Antibody design against the FKBP53 PPIase domain

The target was the FKBP-type domain of the peptidyl-prolyl cis-trans isomerase FKBP53 from Arabidopsis thaliana.

Target sequence: GKTVSVRYIGKLQKNGKIFDSNIGKSPFKFRLGIGSVIKGWDVGVNGMRVGDKRKLTIPPSMGYGVKGAGGQIPPNSWLTFDVELINVQ

Starting antibody Fv, numbered sequentially along each chain: VH: QVQLVQSGAEVKKPGASVKVSCKASGYTSTFYLAHWVRQAPGQGLEWMGRIDPFDGETKYAPRLQDRVTMTRDTSTSTVYMELSSLRSEDTAVYYCAREEDPYLDYWGQGTTVTVSS VL: DVVMTQSPLSLPVTLGQPASISCKSSQSLLEGKDFIYLNWFQQRPGQSPRRLIYWGSKRDSGVPDRFSGSGSGTDFTLKISRVEAEDVGVYYCMQDLEDPFTFGQGTRLEIK

Here is the predicted structure of the unmutated complex.
Amino acid sequence: GKTVSVRYIGKLQKNGKIFDSNIGKSPFKFRLGIGSVIKGWDVGVNGMRVGDKRKLTIPPSMGYGVKGAGGQIPPNSWLTFDVELINVQ
Amino acid sequence: QVQLVQSGAEVKKPGASVKVSCKASGYTSTFYLAHWVRQAPGQGLEWMGRIDPFDGETKYAPRLQDRVTMTRDTSTSTVYMELSSLRSEDTAVYYCAREEDPYLDYWGQGTTVTVSS
Amino acid sequence: DVVMTQSPLSLPVTLGQPASISCKSSQSLLEGKDFIYLNWFQQRPGQSPRRLIYWGSKRDSGVPDRFSGSGSGTDFTLKISRVEAEDVGVYYCMQDLEDPFTFGQGTRLEIK
């Protein structure tokens, strides 16, 4: 339920192709555990401490599923995210 | 603004190893995959593999996997490619390259490695 | 491995005229409806390669609009609408659908 700030880069697992990133930009803030982000993030970021770095490997069922996300994420994609927890409020 | 600066040219004998460095500047490099691609004289491009500097995870081209090792040093924003058991056919220009989503693809200046008796 | 085959291997062109380079893959590079794992690179004499096109048809930042990529499945084309002197070099297609990434043999573009 806490608000977290993260630095991240998202890649397709199969070939490492980047589909989203906030590197070089403001940290991304979201409320953890309430479904405001894909399920893989709610599960994978839970329990991180400020300064922690974690690689998340996310199956399609916890990501964008059979539909994918327009233009950047094909259907049924496994995703990896490199995530750094910057702050917890 | 990204710059990739590679180490200087190397001359090696068959059977030796070479380690080429690629230093990134202008942004935090720990999040971007680094690729290595080589080009023999007068020939095309061959993908050698990639490293994720975040955790050091690597993927190597199957042809080279027994001889190539990629590592990184996050404190200096540098990735390395080491090729062992060198043969004359390993003579090439070795490039590092990075991908920045949805951004430009960046390449180092290349490192000439010559393997001769 | 996915085999990438370019044609022609040598392409002399008159300044101001169009150029077209073909690339064929040994297997489909299309995933789903419109995800195409095909890239084009330019290597000018004495320089490192530079990406021109990704996702089959998207131009990289700073790439002139005279360059366009098209095609799907196994057949791809890079077109230059009006060749300029600075376009001299070798052009490579590359697939990033699966490891190992593989390149075509290259097409040498020259001004005749």
């Amino acid at each position: 339920g806490k608000t977290v700030s993260v630095r991240y880069i998202g890649k397709l697992q199969k070939n490492g192709k980047i589909f989203d990133s906030n590197i070089g930009k403001s940290p991304f803030k979201f409320r953890l555990g309430i479904g405001s982000v894909i399920k893989g993030w709610d599960v994978g970021v839970n329990g991180m401490r400020v300064g922690d770095k974690r690689k998340l490997t996310i199956p399609p069922s916890m990501g964008y599923g059979v539909k994918g996300a327009g233009g950047q994420i094909p259907p049924n994609s496994w995703l990896t995210f490199d995530v750094e927890l910057i702050n917890v409020q | 603004q990204v710059q990739l600066v590679q180490s200087g040219a190397e001359v090696k004998k068959p059977g030796a190893s070479v380690k080429v460095s690629c230093k990134a500047s202008g942004y935090t490099s720990t999040f971007y995959l680094a690729h290595w691609v080589r080009q023999a004289p007068g020939q095309g491009l061959e993908w050698m593999g990639r490293i994720d500097p975040f955790d050091g995870e690597t993927k190597y081209a199957p042809r080279l996997q027994d001889r190539v090792t990629m590592t990184r040093d996050t404190s200096t924003s540098t990735v390395y490619m080491e090729l062992s058991s060198l043969r004359s056919e390993d003579t090439a220009v070795y490039y590092c390259a990075r991908e920045e989503d949805p951004y430009l693809d960046y390449w180092g200046q290349g490192t000439t490695v010559t393997v001769s008796s | 491995d996915v085999v990438m085959t370019q044609s022609p291997l040598s392409l002399p062109v008159t300044l101001g005229q169009p150029a077209s380079i073909s690339c064929k893959s040994s297997q489909s590079l299309l995933e789903g409806k419109d995800f195409i794992y095909l890239n084009w690179f330019q290597q000018r004499p004495g320089q490192s390669p530079r990406r021109l096109i990704y996702w089959g048809s998207k131009r990289d930042s700073g790439v002139p609009d005279r360059f366009s990529g098209s095609g799907s499945g196994t057949d791809f084309t890079l077109k230059i609408s009006r060749v300029e002197a600075e376009d001299v070099g070798v052009y490579y297609c590359m697939q990033d659908l699966e490891d190992p990434f593989t390149f075509g043999q290259g097409t040498r573009l020259e001004i005749k």

All structures and outcomes described here were computed, and none was checked by experiment.

Round 1 made heavy-chain D101P in the starting design, the first reference, and predicted binding was essentially unchanged. Asp101, in CDR-H3, had rested against target Ile18; proline kept that contact and also reached target Ser21. The aspartate's charge apparently mattered little here, and the replacement was not kept.

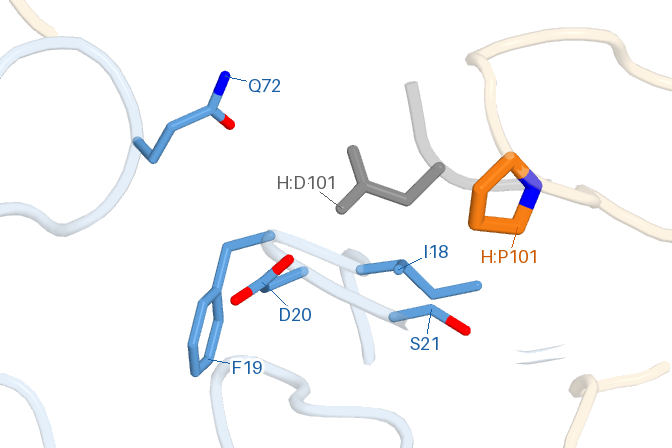
Heavy-chain D101P near target Ile18 and Ser21, with the old side chain gray, the new one orange and target residues blue. The close-ups each come from a single predicted structure, whose polar contacts are dashed; the discussion ignores those that don't recur across predictions.

Round 2 combined heavy-chain E99V with light-chain E31W + K58N + D96H, and the modelled interface deteriorated sharply. In the reference, heavy-chain Glu99 and light-chain Asp96 formed salt bridges with target Lys17, while light-chain Glu31 paired with target Lys14. The variant could not be placed reliably and was dropped. Depriving these lysines of their acidic partners was a plausible cause, though no single replacement could be blamed.

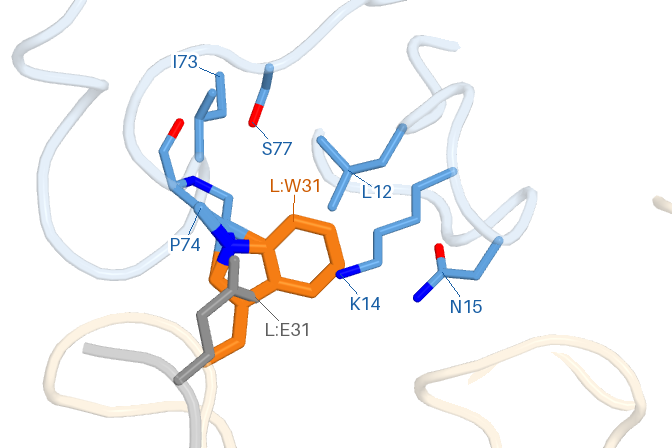
Light-chain E31W with target Lys14, Asn15 and Pro74, the old binder laid onto the new pose.

Round 3 tried heavy-chain F54A, which reduced predicted binding. The CDR-H2 phenylalanine had lain across target strand residues Lys53, Arg54, Lys55 and Asp82. An aromatic ring can cover the aliphatic stems of charged side chains, and alanine was probably too small to do so, although the model gave no dependable pose to confirm this. Phe54 stayed.

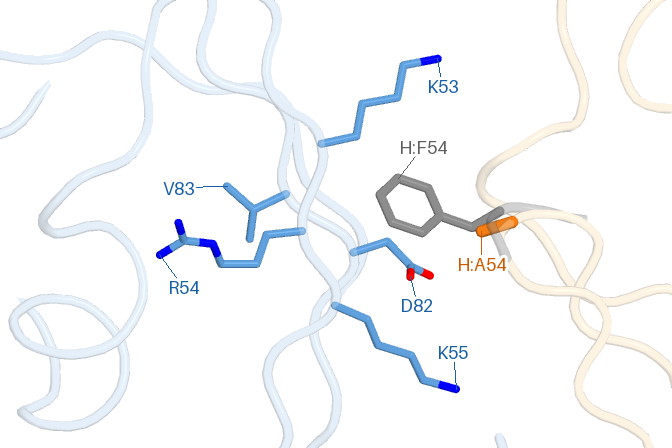
Heavy-chain F54A beside target Lys53, Arg54, Lys55 and Asp82.

In round 4, heavy-chain D55L left predicted binding about the same. Leucine only grazed target Lys53 and Lys55, and the salt bridges from heavy-chain Asp55 and Glu57 to Lys55 disappeared. Heavy-chain Asp52 also paired with that lysine, which may have made the loss tolerable. The reference stood.

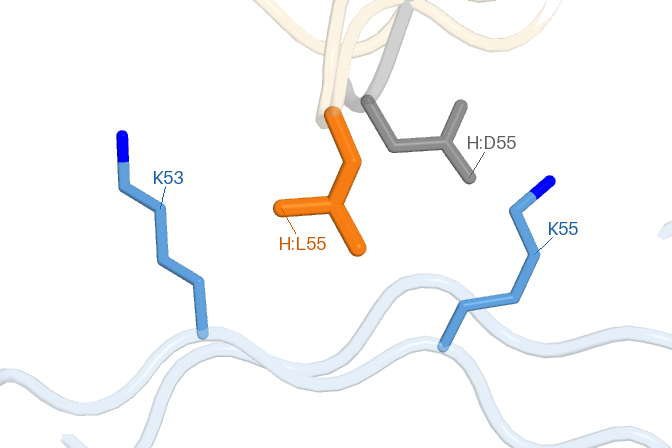
Heavy-chain D55L beside target Lys53 and Lys55.

With light-chain D96W in round 5, the modelled interaction got much weaker. Asp96, in CDR-L3, had made a backbone hydrogen bond to target Asn15 as well as its salt bridge to Lys17. Tryptophan removed the charge and added bulk, either of which could explain why no convincing complex emerged. It was rejected.

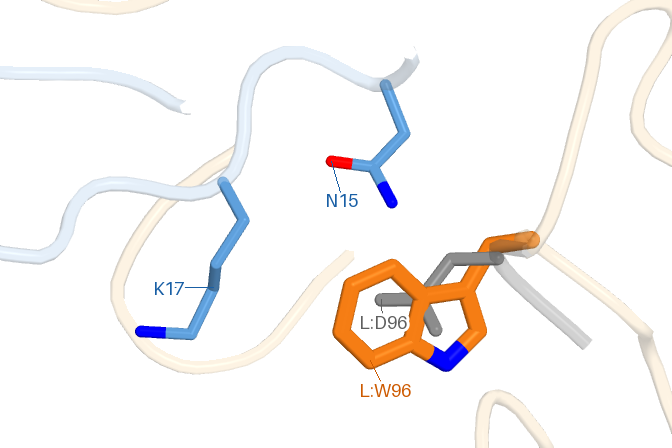
Light-chain D96W near target Asn15 and Lys17.

Round 6, light-chain F101H, made no appreciable difference to predicted binding. The CDR-L3 phenylalanine had sat against target Asn15, which histidine scarcely reached. New hydrogen bonds from heavy-chain Tyr27 and Arg50 to the target backbone, at Gly24 and Asn15 respectively, may have compensated. The replacement was not carried forward.

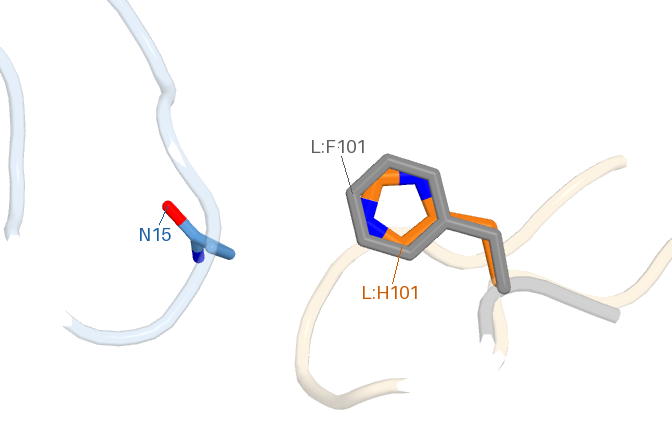
Light-chain F101H beside target Asn15.

Round 7 introduced light-chain D96F, and predicted binding was greatly reduced. As with tryptophan, the charge facing target Lys17 was gone and the pose became uncertain. A smaller ring was thus no remedy, suggesting that the site favored a compact acid. Asp96 was retained.

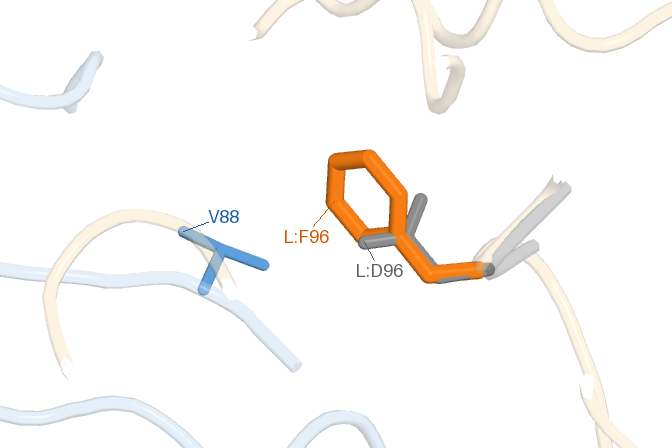
Light-chain D96F with target Val88, the old binder laid onto the new pose.

In round 8, heavy-chain T30S improved the modelled interface. The replacement removed a methyl group in CDR-H1, but neither threonine nor serine touched the target consistently, so the contacts did not explain the gain. This design became the reference.

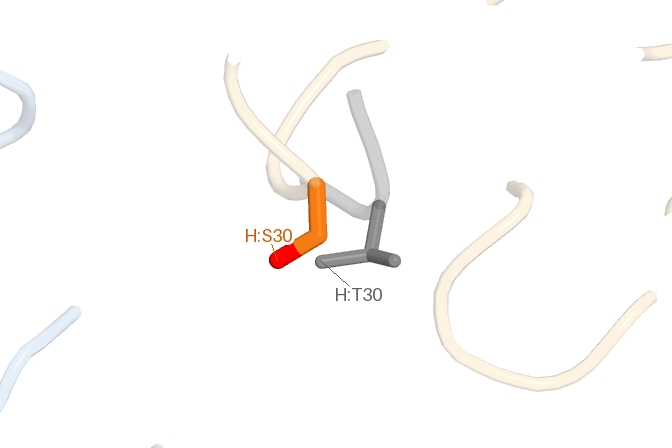
Heavy-chain T30S, with no target residue close enough to draw.

Round 9 added heavy-chain P53F, and the modelled interaction got much stronger. Neither residue at this CDR-H2 position made lasting contact with the target. In neighboring CDR-H1, however, Phe31 gained packing against target Val83 and Glu84, and Leu33 against target Ile18. Exchanging a rigid proline for a large aromatic residue may have repositioned the loops. The new reference carried T30S + P53F.

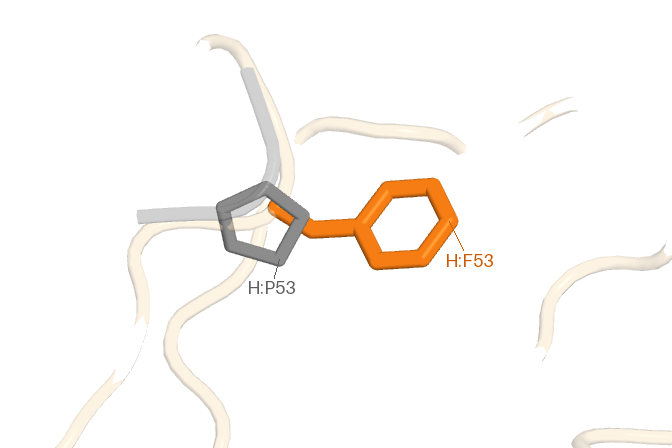
Heavy-chain P53F, with no target residue near enough to show.

Round 10 joined heavy-chain L33S + P102I to light-chain E31N + F35I, a set expected to hurt binding. Heavy-chain Ser33 traded packing on target Lys11, Gly16 and Ile18 for a hydrogen bond to Lys11, and Ile102 lacked proline's contact with target Phe19. Light-chain Asn31 gave up the salt bridge to target Lys14 but hydrogen-bonded to the backbone of Gly71 and Gln72. Light-chain Ile35 touched only Gln72 of the target's Gly70 to Pro74 loop. The new polar contacts seemingly did not repay the combined losses, and the set was discarded.

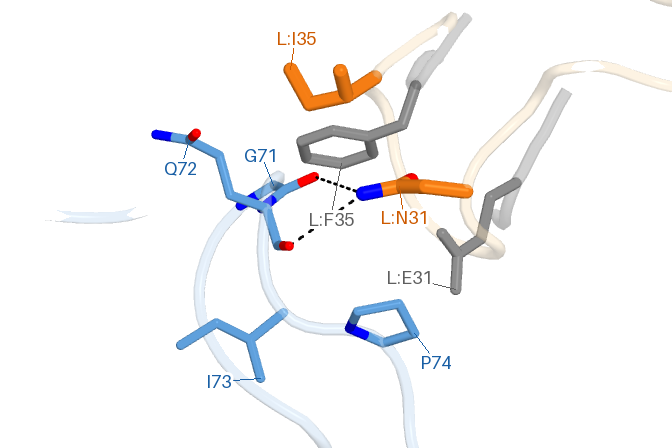
Light-chain F35I + E31N with target Gly71 to Pro74, the old binder laid onto the new pose.

Heavy-chain L33T, in round 11, left predicted binding effectively level. Like serine, threonine exchanged leucine's packing for a hydrogen bond to target Lys11, while heavy-chain Tyr103 gained one to target Lys25. A small polar residue was therefore tolerable here, hinting that the previous setback involved other positions. The reference kept Leu33.

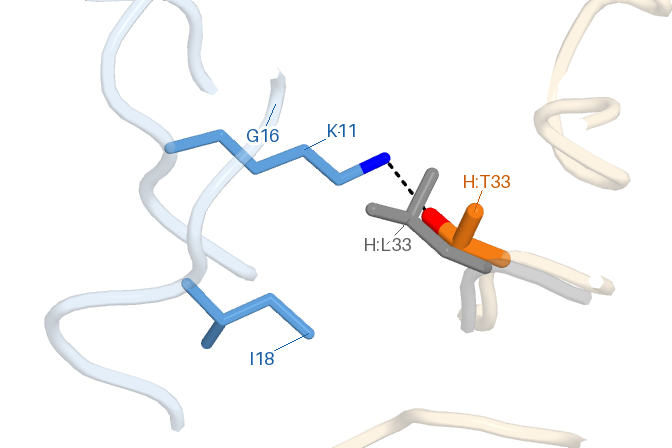
Heavy-chain L33T near target Lys11, Gly16 and Ile18.

Round 12 made heavy-chain F54D + E57Y + E99Y + E100R, and the modelled interface deteriorated severely. The set removed the Phe54 ring and the Glu57 charge that paired with target Lys55. It also reversed the charge of Glu100, which had a backbone hydrogen bond to target Ser21. With no trustworthy pose, the causes could not be separated, though round 3 made the missing ring a suspect. Nothing was kept.

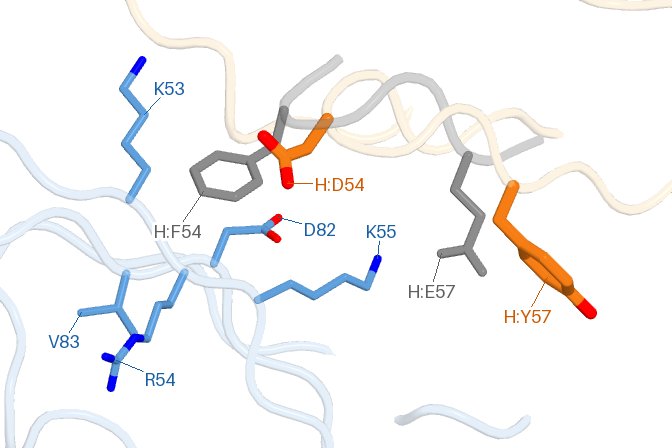
Heavy-chain F54D + E57Y near target Lys53, Arg54, Lys55 and Asp82.

In round 13, heavy-chain F54K + E99G + P102I with light-chain F35I greatly reduced predicted binding. The model again settled on no clear arrangement. The reference had aromatic cover over both the target's Lys53 to Lys55 strand and its Gly70 to Pro74 loop. Losing both rings, and offering a lysine to that basic strand, may have contributed. The reference held.

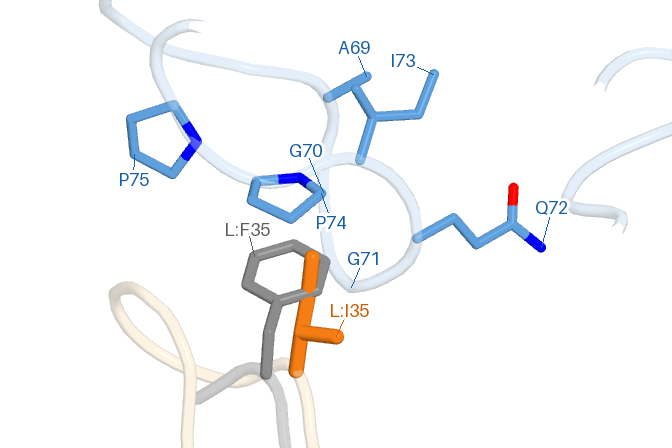
Light-chain F35I beside target Ala69 to Pro75.

Round 14 combined heavy-chain L104S with light-chain F35N + D60A + L97D, and predicted binding improved. Light-chain Asp97, in CDR-L3, kept the backbone hydrogen bond to target Asn15 and added a salt bridge to Lys14. Light-chain Asn35 retained only target Pro74 of the ring's contacts, but neighboring Asp34 gained a hydrogen bond to the backbone of target Gly71. The other two positions had no persistent target contact before or after. The new salt bridge was an appealing explanation, but was never isolated. All four replacements entered the reference.

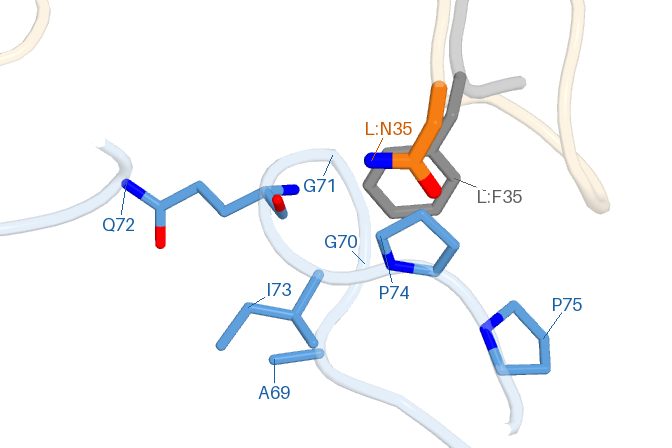
Light-chain F35N beside target Ala69 to Pro75.

Round 15 paired heavy-chain S30D + P102F with light-chain D34Q + W55H, and the modelled interaction was about as strong as before. Heavy-chain Asp30 turned a hydrogen bond that Ser30 had by then formed with target Lys53 into a salt bridge. Heavy-chain Phe102 met target Gln72 instead of Ile18, Phe19 and Asp20. Light-chain Gln34 swapped the hydrogen bond to target Gly71 for packing, while His55 kept target Gln72 but lost Lys17. Gains and losses appeared to cancel, and the set was not adopted.

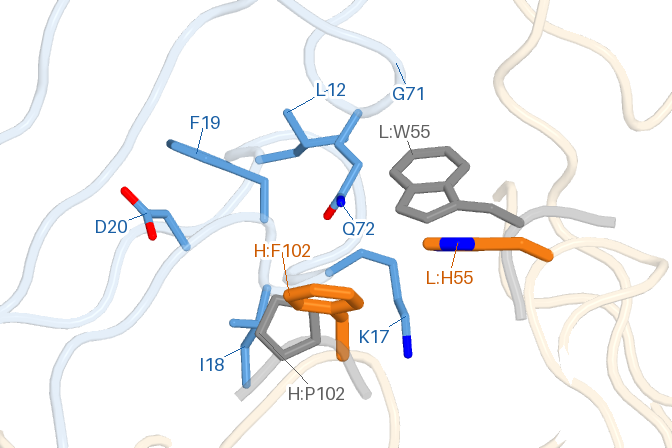
Heavy-chain P102F and light-chain W55H near target Lys17, Ile18, Phe19 and Gln72.

Round 16 tried heavy-chain E99D + D101N with light-chain N35L + D97L, which was expected to hurt binding slightly. Light-chain Leu35 spread over target Gly71 to Pro74, and heavy-chain Asp99 packed against target Ile18, while Asn101 remained marginal. Light-chain Leu97, however, lost the salt bridge to target Lys14. That fitted a benefit from Asp97, but other contacts also vanished, including the bond from heavy-chain Ser30 to target Lys53. The reference was unchanged.

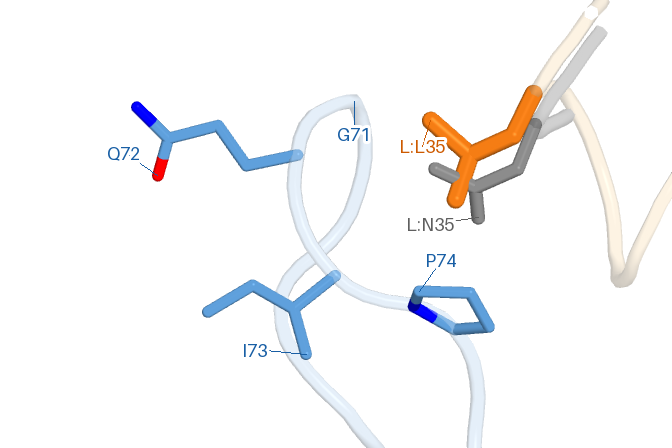
Light-chain N35L beside target Gly71 to Pro74.

The best design overall came from round 14, with predicted binding far better than at the start and a confidently modelled interface. It carried heavy-chain T30S + P53F + L104S and light-chain F35N + D60A + L97D.

Final sequence: VH: QVQLVQSGAEVKKPGASVKVSCKASGYTSSFYLAHWVRQAPGQGLEWMGRIDFFDGETKYAPRLQDRVTMTRDTSTSTVYMELSSLRSEDTAVYYCAREEDPYSDYWGQGTTVTVSS VL: DVVMTQSPLSLPVTLGQPASISCKSSQSLLEGKDNIYLNWFQQRPGQSPRRLIYWGSKRASGVPDRFSGSGSGTDFTLKISRVEAEDVGVYYCMQDDEDPFTFGQGTRLEIK

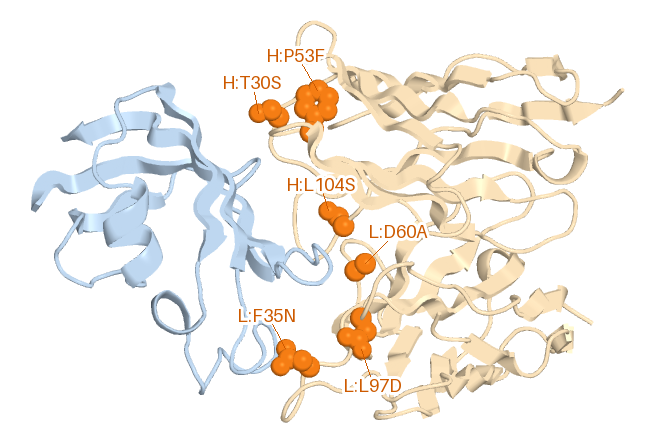
The whole final complex, with the target pale blue, the binder pale orange and side chains that differ from the start as orange spheres.

The predictions favored a binder that met this target's lysines with acids and covered its strands with aromatic rings. Light-chain Asp96 paired with target Lys17, light-chain Glu31 and Asp97 with Lys14, and heavy-chain Asp52 with Lys11 and Lys55. Heavy-chain Phe54 covered target Lys53 to Lys55 and Asp82, while heavy-chain Phe31 lay over a patch including target Arg7, Ile9 and Ile23. Asp52 and Phe31 were never varied, so their importance rested on contacts alone. The models also preferred serine at heavy-chain position 30 and especially phenylalanine at 53, the latter probably acting through loop shape.

Heavy-chain positions 33, 55 and 101 and light-chain position 101 each tolerated a single replacement, and light-chain position 35 could do without a ring in the right combination. The predictions argued against putting an aromatic residue in place of light-chain Asp96, removing the heavy-chain Phe54 ring, or stripping several acidic partners from target Lys14 and Lys17 at once.